Nanobody design against a putative pterin-4-alpha-carbinolamine dehydratase

The target, a putative bacterial pterin-4-alpha-carbinolamine dehydratase: MSELANQRCEACRADAPKVSEQELAELMHAIPDWQPVSEQGVLQLRREFIFRNFKEALAFTNRLGELAEAEFHHPGILTEWGKVTVTWWTHKIQGLHRNDFIMAARTDALFK

The starting binder, a nanobody (VHH): EVQLVESGGGLVQAGGSLRLSCVASGIILEKRYVAWYRQPPGNERDWVATIFDIWTFYADSVKGRFTVSRDNAKNTLYLQMNSLEPEDTATYYCWDKASNIWGQGTLVTVSS

Here is the predicted structure of the unmutated complex.
Amino acid sequence: MSELANQRCEACRADAPKVSEQELAELMHAIPDWQPVSEQGVLQLRREFIFRNFKEALAFTNRLGELAEAEFHHPGILTEWGKVTVTWWTHKIQGLHRNDFIMAARTDALFK
Amino acid sequence: EVQLVESGGGLVQAGGSLRLSCVASGIILEKRYVAWYRQPPGNERDWVATIFDIWTFYADSVKGRFTVSRDNAKNTLYLQMNSLEPEDTATYYCWDKASNIWGQGTLVTVSS
Repeated sequence: MSELANQRCEACRADAPKVSEQELAELMHAIPDWQPVSEQGVLQLRREFIFRNFKEALAFTNRLGELAEAEFHHPGILTEWGKVTVTWWTHKIQGLHRNDFIMAARTDALFK
Repeated sequence: EVQLVESGGGLVQAGGSLRLSCVASGIILEKRYVAWYRQPPGNERDWVATIFDIWTFYADSVKGRFTVSRDNAKNTLYLQMNSLEPEDTATYYCWDKASNIWGQGTLVTVSS
């Protein structure tokens, strides 16, 4: 039994396919706290993380930024007092790649 | 309280058609990520079809034969099943991702 967060991200080329429809259905169950969202026809994954104050929210933002740099795959991050909103998608393909689900799961692991 | 109630199951001859309904209460289905799953006798629950916003997705085994749709005025999710095969025999469930609520299911039996 492997956890999604433990899987390796793959390098993603501009011509890489989006996740298959079957794979999408399976992966959506693996990240139950993430919601699909649509921005101008681009399917993305979004979760809000709640903190006691801005200092804790900013600290989480920086840890997520370091993870994103290490994997060379980057999310949208909106940091507010007591809340960080994280959005994952693959810009090169204008949609969702398996990497986005892996990174969502790793983002969850940072929160604990 | 969120509830999903499936209906429209029954006994049908191979090659026939059937339309399943999933009526939602406590949530508004419009634009939500909602899906049909099925559980064949003695087997695991399998993904069938998903509707999210403007997108529909299908398992390979049903693509071209099944159509998922939503009537926002009736707050109802549909599954139109055509060219039914004995292998389609299962209890069919609807599922709402955001609430993680399942319906109680409706049985479809396809006789040869």

The site on the target combines a helical face (Glu21, Gln22, Leu24, Ala25, Met28 and His29) with strand residues (Gln35, Pro36, Val37, Ser38, Val42 and Leu43) and nearby loop residues (Ile31, Pro32, Trp34 and Gly41). The nanobody meets it with both its framework and its CDR loops. Residues are numbered sequentially along each chain, so the binder's numbers follow no antibody scheme.

Every structure and outcome here is a computer prediction, and none has been checked by experiment. Each candidate makes one change to the binder and is compared with the best design so far, which at first is the starting design.

Q: What does W95Y, in CDR3, do to the design?

A: The candidate scores below the starting design. The binder's Trp95 rests against the target's His29, and with tyrosine there the model cannot place the binder reliably. Tyrosine is still aromatic, but its ring is smaller, so the broad indole may cover the histidine better. Trp95 stays.

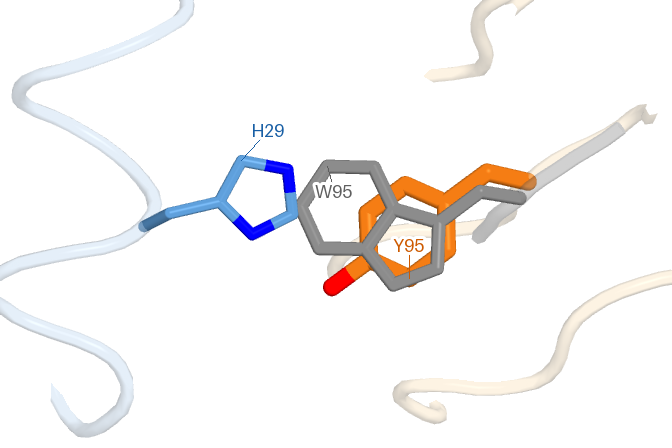
W95Y beside the target's His29, with the old side chain in gray, the new one in orange and target residues in blue. These views use one predicted model apiece and draw its polar contacts as dashes; the text follows the consensus of the predictions, so the two can differ.

Q: How does K97Y, also in CDR3, fare?

A: Computed binding goes down sharply. The binder's Lys97 lies along the target's Met28 and Pro36 and forms a hydrogen bond with the backbone of target Trp34. The tyrosine candidate has no dependable binding arrangement. A wide, rigid ring probably cannot follow the path that the flexible lysine takes to that backbone, and the change is dropped.

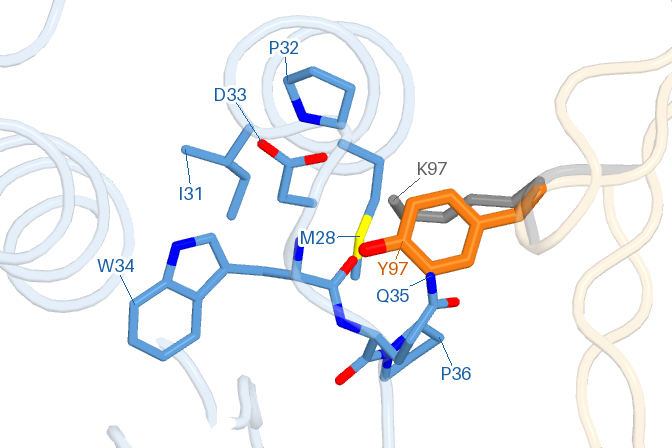
K97Y laid onto the earlier design's pose, with the target's Met28 and Ile31 through Pro36.

Q: What happens with F52M in CDR2?

A: It scores about level with the best design so far. The binder's Phe52 sits against the target's Pro36, Val37 and Leu43. Methionine holds on to Pro36 and Val37 but loses Leu43, while the binder's Trp55 gains a hydrogen bond to target Ser38. A flexible hydrophobic chain seems able to stand in for the ring, but with no advantage, Phe52 is kept.

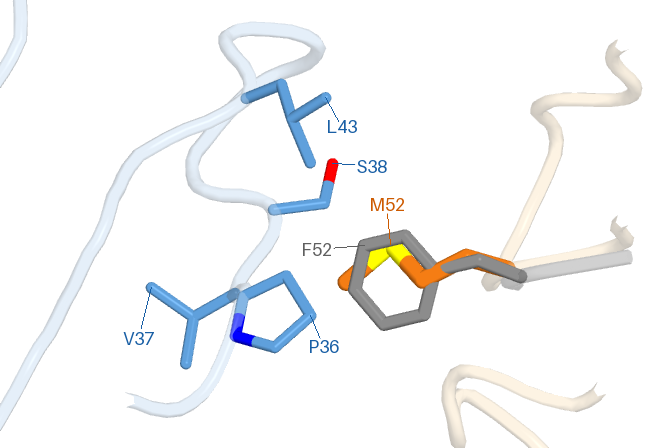
F52M near the target's Pro36, Val37, Ser38 and Leu43.

Q: What is the effect of F57P in CDR2?

A: This candidate underperforms in silico. The binder's Phe57 spans Glu21 and Leu24 on the target helix, whereas proline reaches only Glu21. Other binder residues adjust: Trp55 leaves the target's Ser38 and Gly41 for Leu24, and Lys97 gains a hydrogen bond to the backbone of target Met28. These gains apparently do not make up for the missing ring and the displaced tryptophan, so Phe57 remains.

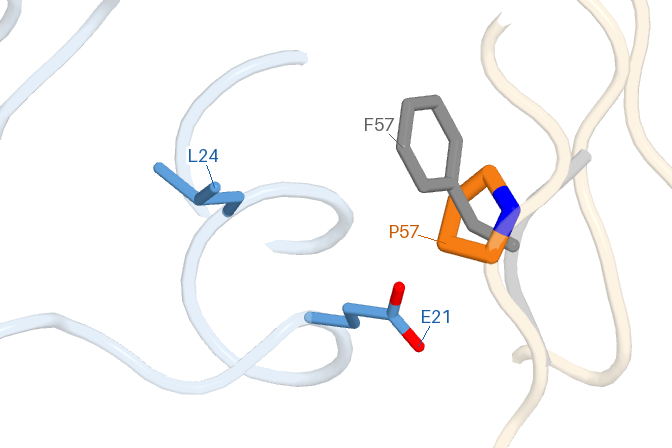
F57P next to the target's Glu21 and Leu24.

Q: How does K97F in CDR3 compare?

A: It scores far below the best design so far and is set aside. No trustworthy complex is predicted, so there are no new contacts to read. Phenylalanine could in principle suit the target's hydrophobic Met28 and Pro36, but it is bulky and its side chain cannot replace the lysine's hydrogen bond to the backbone of target Trp34.

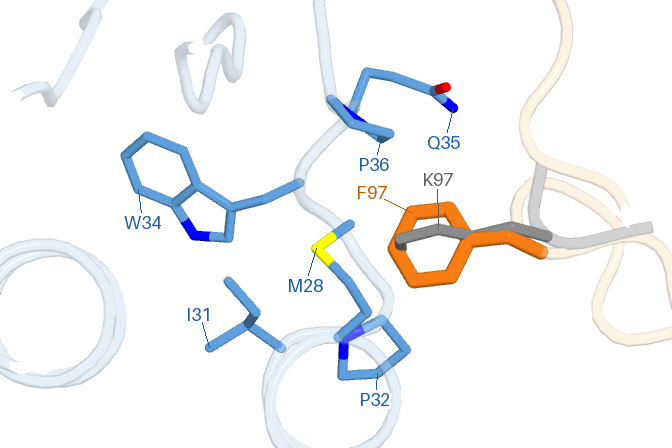
K97F among the target's Met28, Ile31, Pro32, Trp34, Gln35 and Pro36.

Q: What does K97M do at the same position?

A: Computed binding again drops steeply, and Lys97 is retained. The binder's placement becomes uncertain, even though methionine is unbranched, flexible and close to lysine in size. Bulk alone is therefore an unlikely explanation for the losses here. What methionine lacks is a polar tip that can donate a hydrogen bond to the target backbone at Trp34.

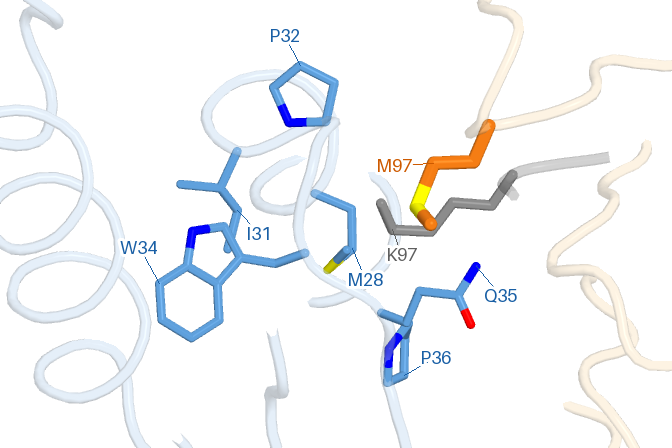
K97M with the target's Met28, Trp34, Pro36 and neighboring residues.

Q: What follows from W55R in CDR2?

A: The candidate underperforms in silico by a wide margin and goes no further. The binder's Trp55 lies over the target's Ser38 and Gly41, and with arginine the model finds no convincing way to dock the binder. Such small residues leave a surface that a flat ring can approach closely, and a mobile, charged chain is likely a poor substitute.

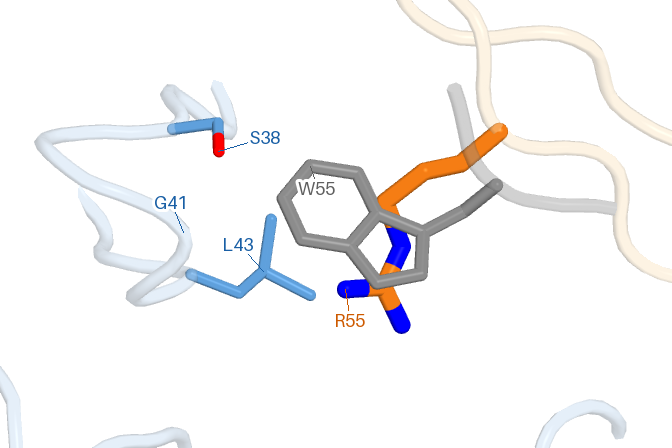
W55R by the target's Ser38, Gly41 and Leu43.

Q: How does the design respond to Y33I in CDR1?

A: It scores far lower. The binder's Tyr33 bridges the target's Met28 and Pro36, one on the helix and the other on the strand. The isoleucine candidate yields no reliable complex. Isoleucine is hydrophobic but short and branched, which suggests that the position needs the reach or flat face of the ring. Tyr33 stays.

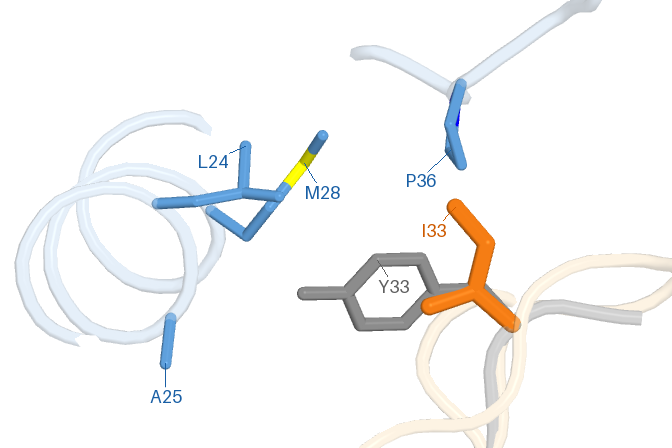
Y33I laid onto the earlier design's pose, with the target's Leu24, Ala25, Met28 and Pro36.

Q: What comes of F57I in CDR2?

A: Computed binding goes down a long way, so the change is discarded. Where phenylalanine covers the target's Glu21 and Leu24, isoleucine leaves the binder without a well-defined position. Taken with the proline result, this suggests that a compact nonpolar side chain cannot do the ring's job. The contacts do not explain why isoleucine costs more than proline.

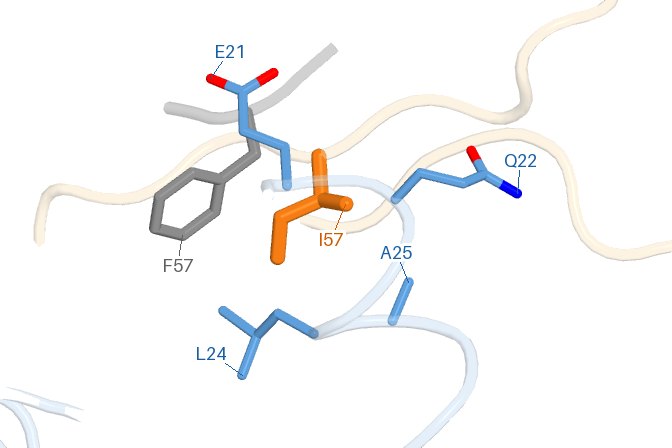
F57I alongside the target's Glu21, Gln22, Leu24 and Ala25.

Q: How does K97Q in CDR3 turn out?

A: Computed binding is essentially unchanged. Glutamine loses the lysine's contact with the target's Pro36, but still touches Met28 and still forms a hydrogen bond with the Trp34 backbone. Set beside tyrosine, phenylalanine and methionine, it points to a need for a slender side chain with a hydrogen bond donor at its end, with positive charge apparently optional. As there is no gain, Lys97 is carried forward.

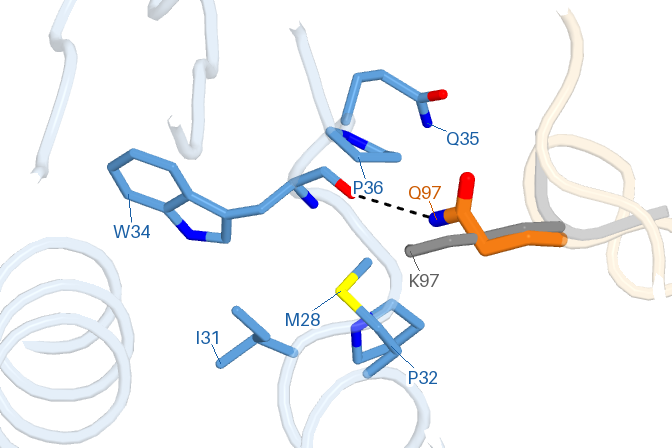
K97Q shown with the target's Met28, Trp34, Pro36 and surrounding residues.

Q: What does D53R in CDR2 do?

A: The candidate scores far below the best design so far. The binder's Asp53 only grazes the target's Ser38, yet arginine leaves the model unsure where the binder sits. So light a contact does not explain so large a loss. The longer, oppositely charged side chain may crowd the strand or disturb CDR2 itself, and Asp53 is kept.

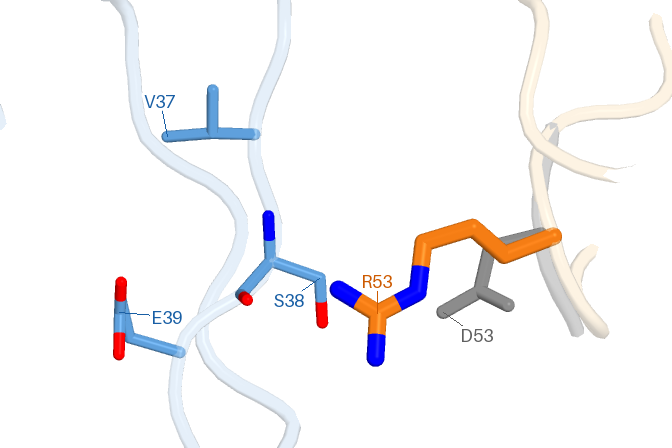
D53R laid onto the earlier design's pose, near the target's Val37, Ser38 and Glu39.

Q: What is the result of W55M in CDR2?

A: Computed binding goes down. Methionine settles against the target's Pro36 and Val37 instead of the tryptophan's Ser38 and Gly41. The binder's Phe52 trades target Val37 and Leu43 for Gln35, and the binder's Tyr37 loses its close packing with target His29. With arginine also scoring lower, the inference is that the large ring helps hold the interface in register. Trp55 remains.

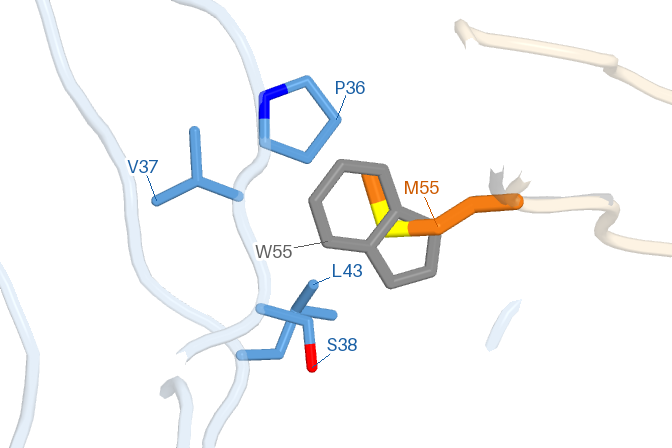
W55M with the old binder laid onto the new pose, showing the target's Pro36, Val37, Ser38 and Leu43.

Q: How does Y58F in CDR2 perform?

A: It scores about the same as the best design so far. The binder's Tyr58 forms a hydrogen bond with the target's Glu21 through its own backbone, and phenylalanine does likewise. The change removes only the side-chain hydroxyl, which takes no part in that bond and so appears dispensable. The design keeps Tyr58.

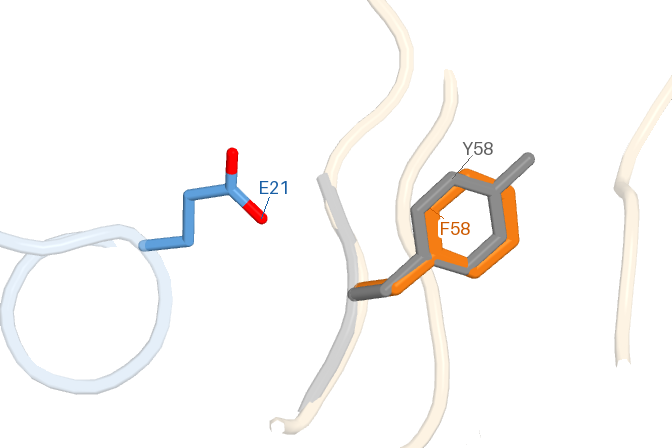
Y58F and the target's Glu21.

Q: What happens with K31N in CDR1?

A: The candidate outperforms the starting design in silico and becomes the best design so far. Neither lysine nor asparagine at binder position 31 makes lasting contact with the target, so the contacts do not account for the gain. An indirect effect, perhaps on the shape of the loop that carries the binder's Tyr33, is possible. Asn31 is carried forward.

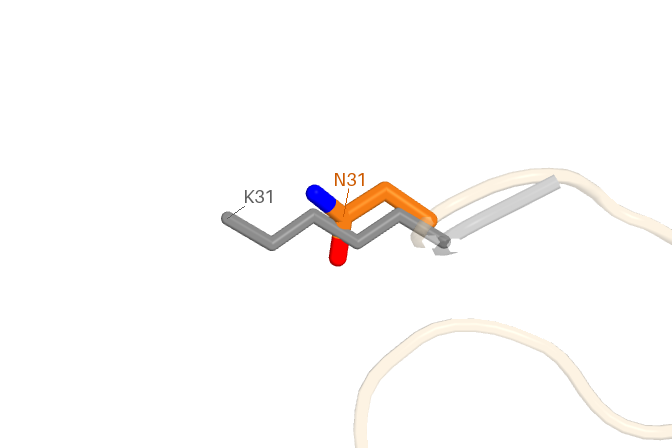
K31N, with no target residue close enough to be drawn.

Q: What is the effect of W95D in CDR3?

A: It scores far below the best design so far, the one carrying K31N. The tryptophan's contact with the target's His29 gives way to a complex that cannot be modelled with confidence. Aspartate can pair with histidine in principle, but it is short and offers little surface. This fits the milder loss with tyrosine, as ring area seems to matter here. Trp95 is retained.

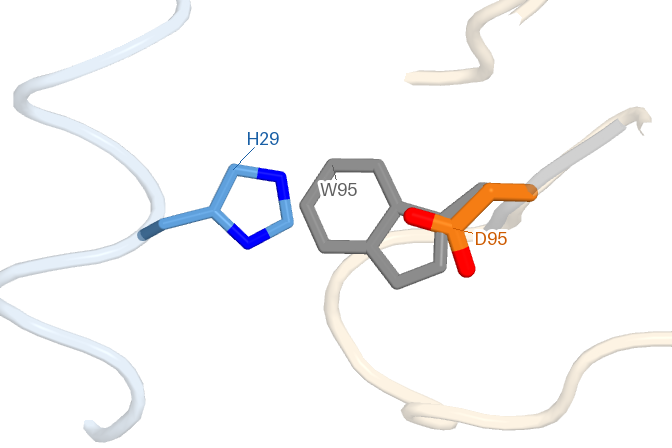
W95D laid onto the earlier design's pose, beside the target's His29.

Q: How does Y33Q in CDR1 fare?

A: Computed binding falls heavily, and the change is not kept. With glutamine in place of the ring that lies against the target's Met28 and Pro36, no credible docking emerges. Glutamine reaches further than isoleucine, but its polar amide is probably a poor partner for these nonpolar residues, and it too lacks an aromatic face.

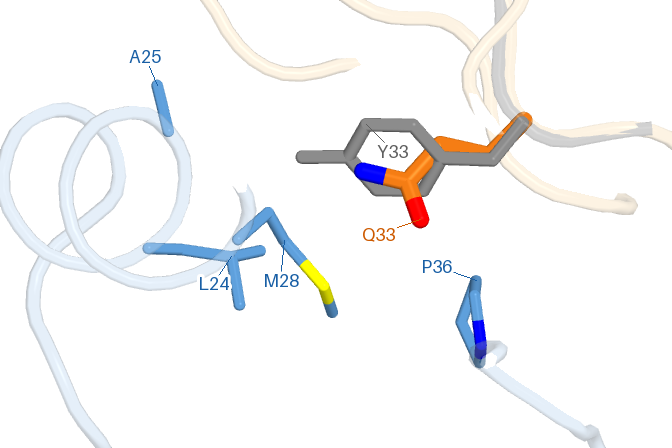
Y33Q laid onto the earlier design's pose, near the target's Leu24, Ala25, Met28 and Pro36.

Q: What does T56R in CDR2 do to the design?

A: Computed binding goes up, and this candidate, with both Asn31 and Arg56, is now the best design so far. The binder's Thr56 just brushes the target's Glu21, and arginine has no persistent target contact, so direct contacts do not explain the improvement. The positive charge might complement this acidic part of the target from a distance, but no salt bridge from Arg56 is seen.

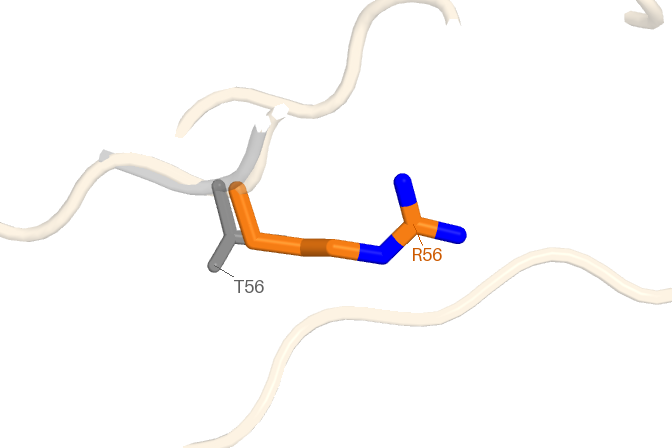
T56R, with no target residue near enough to be shown.

Q: How does Y33N in CDR1 compare?

A: It underperforms the best design so far by a large margin in silico, so Tyr33 stays. The model gives the asparagine candidate no settled position on the target. Being both short and polar, asparagine is unlikely to bridge the target's Met28 and Pro36. Along with isoleucine and glutamine, it suggests that the aromatic ring is what this position supplies.

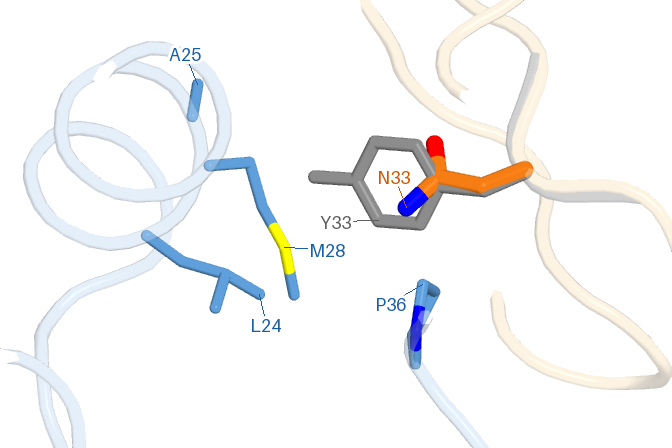
Y33N laid onto the earlier design's pose, with the target's Leu24, Ala25, Met28 and Pro36.

The best design overall carries K31N and T56R: EVQLVESGGGLVQAGGSLRLSCVASGIILENRYVAWYRQPPGNERDWVATIFDIWRFYADSVKGRFTVSRDNAKNTLYLQMNSLEPEDTATYYCWDKASNIWGQGTLVTVSS

Its computed binding is far above that of the start, and its predicted interface is moderately confident. The starting contacts persist. In addition, the binder's Asp53 now sits against target Ser38 and forms a hydrogen bond with it, Trp55 extends to target Val42 and Leu43, and Lys97 also bonds to the backbone of target Ile31. These differences cannot be assigned to either change alone.

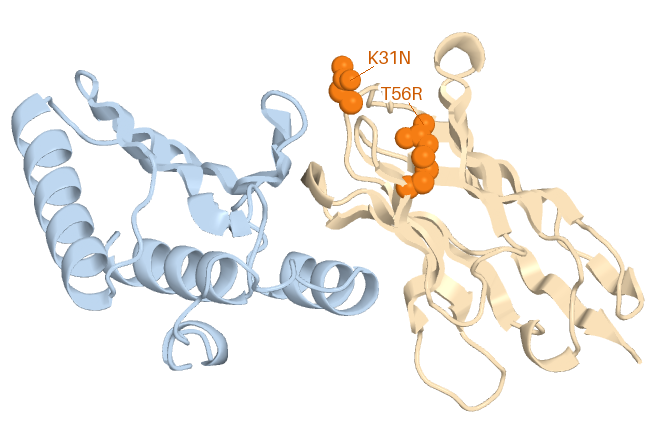
The whole final complex, with the target in pale blue, the binder in pale orange and the side chains changed by K31N and T56R as orange spheres.

For this target, the predictions favor a binder that covers the helix and adjoining strand with aromatic rings. They favor Tyr33 across the target's Met28 and Pro36, Phe57 on Glu21 and Leu24, Trp55 over Ser38 through Leu43, and Trp95 against His29. Framework residues, untested here, complete the modelled interface: Tyr37 and Trp102 meet the target's His29, Trp47 lies along the helix, and Lys63 forms a salt bridge with Glu21.

At binder position 97 the predictions favor a slender hydrogen bond donor, lysine or glutamine, that reaches the target backbone at Trp34. Position 52 accepts phenylalanine or methionine, and position 58 tyrosine or phenylalanine. They weigh against smaller or nonaromatic replacements at 33, 55, 57 and 95, aromatic or purely hydrophobic side chains at 97, and arginine in place of Asp53. The computed gains come from Asn31 and Arg56, which lie outside the direct contacts and leave the aromatic core intact.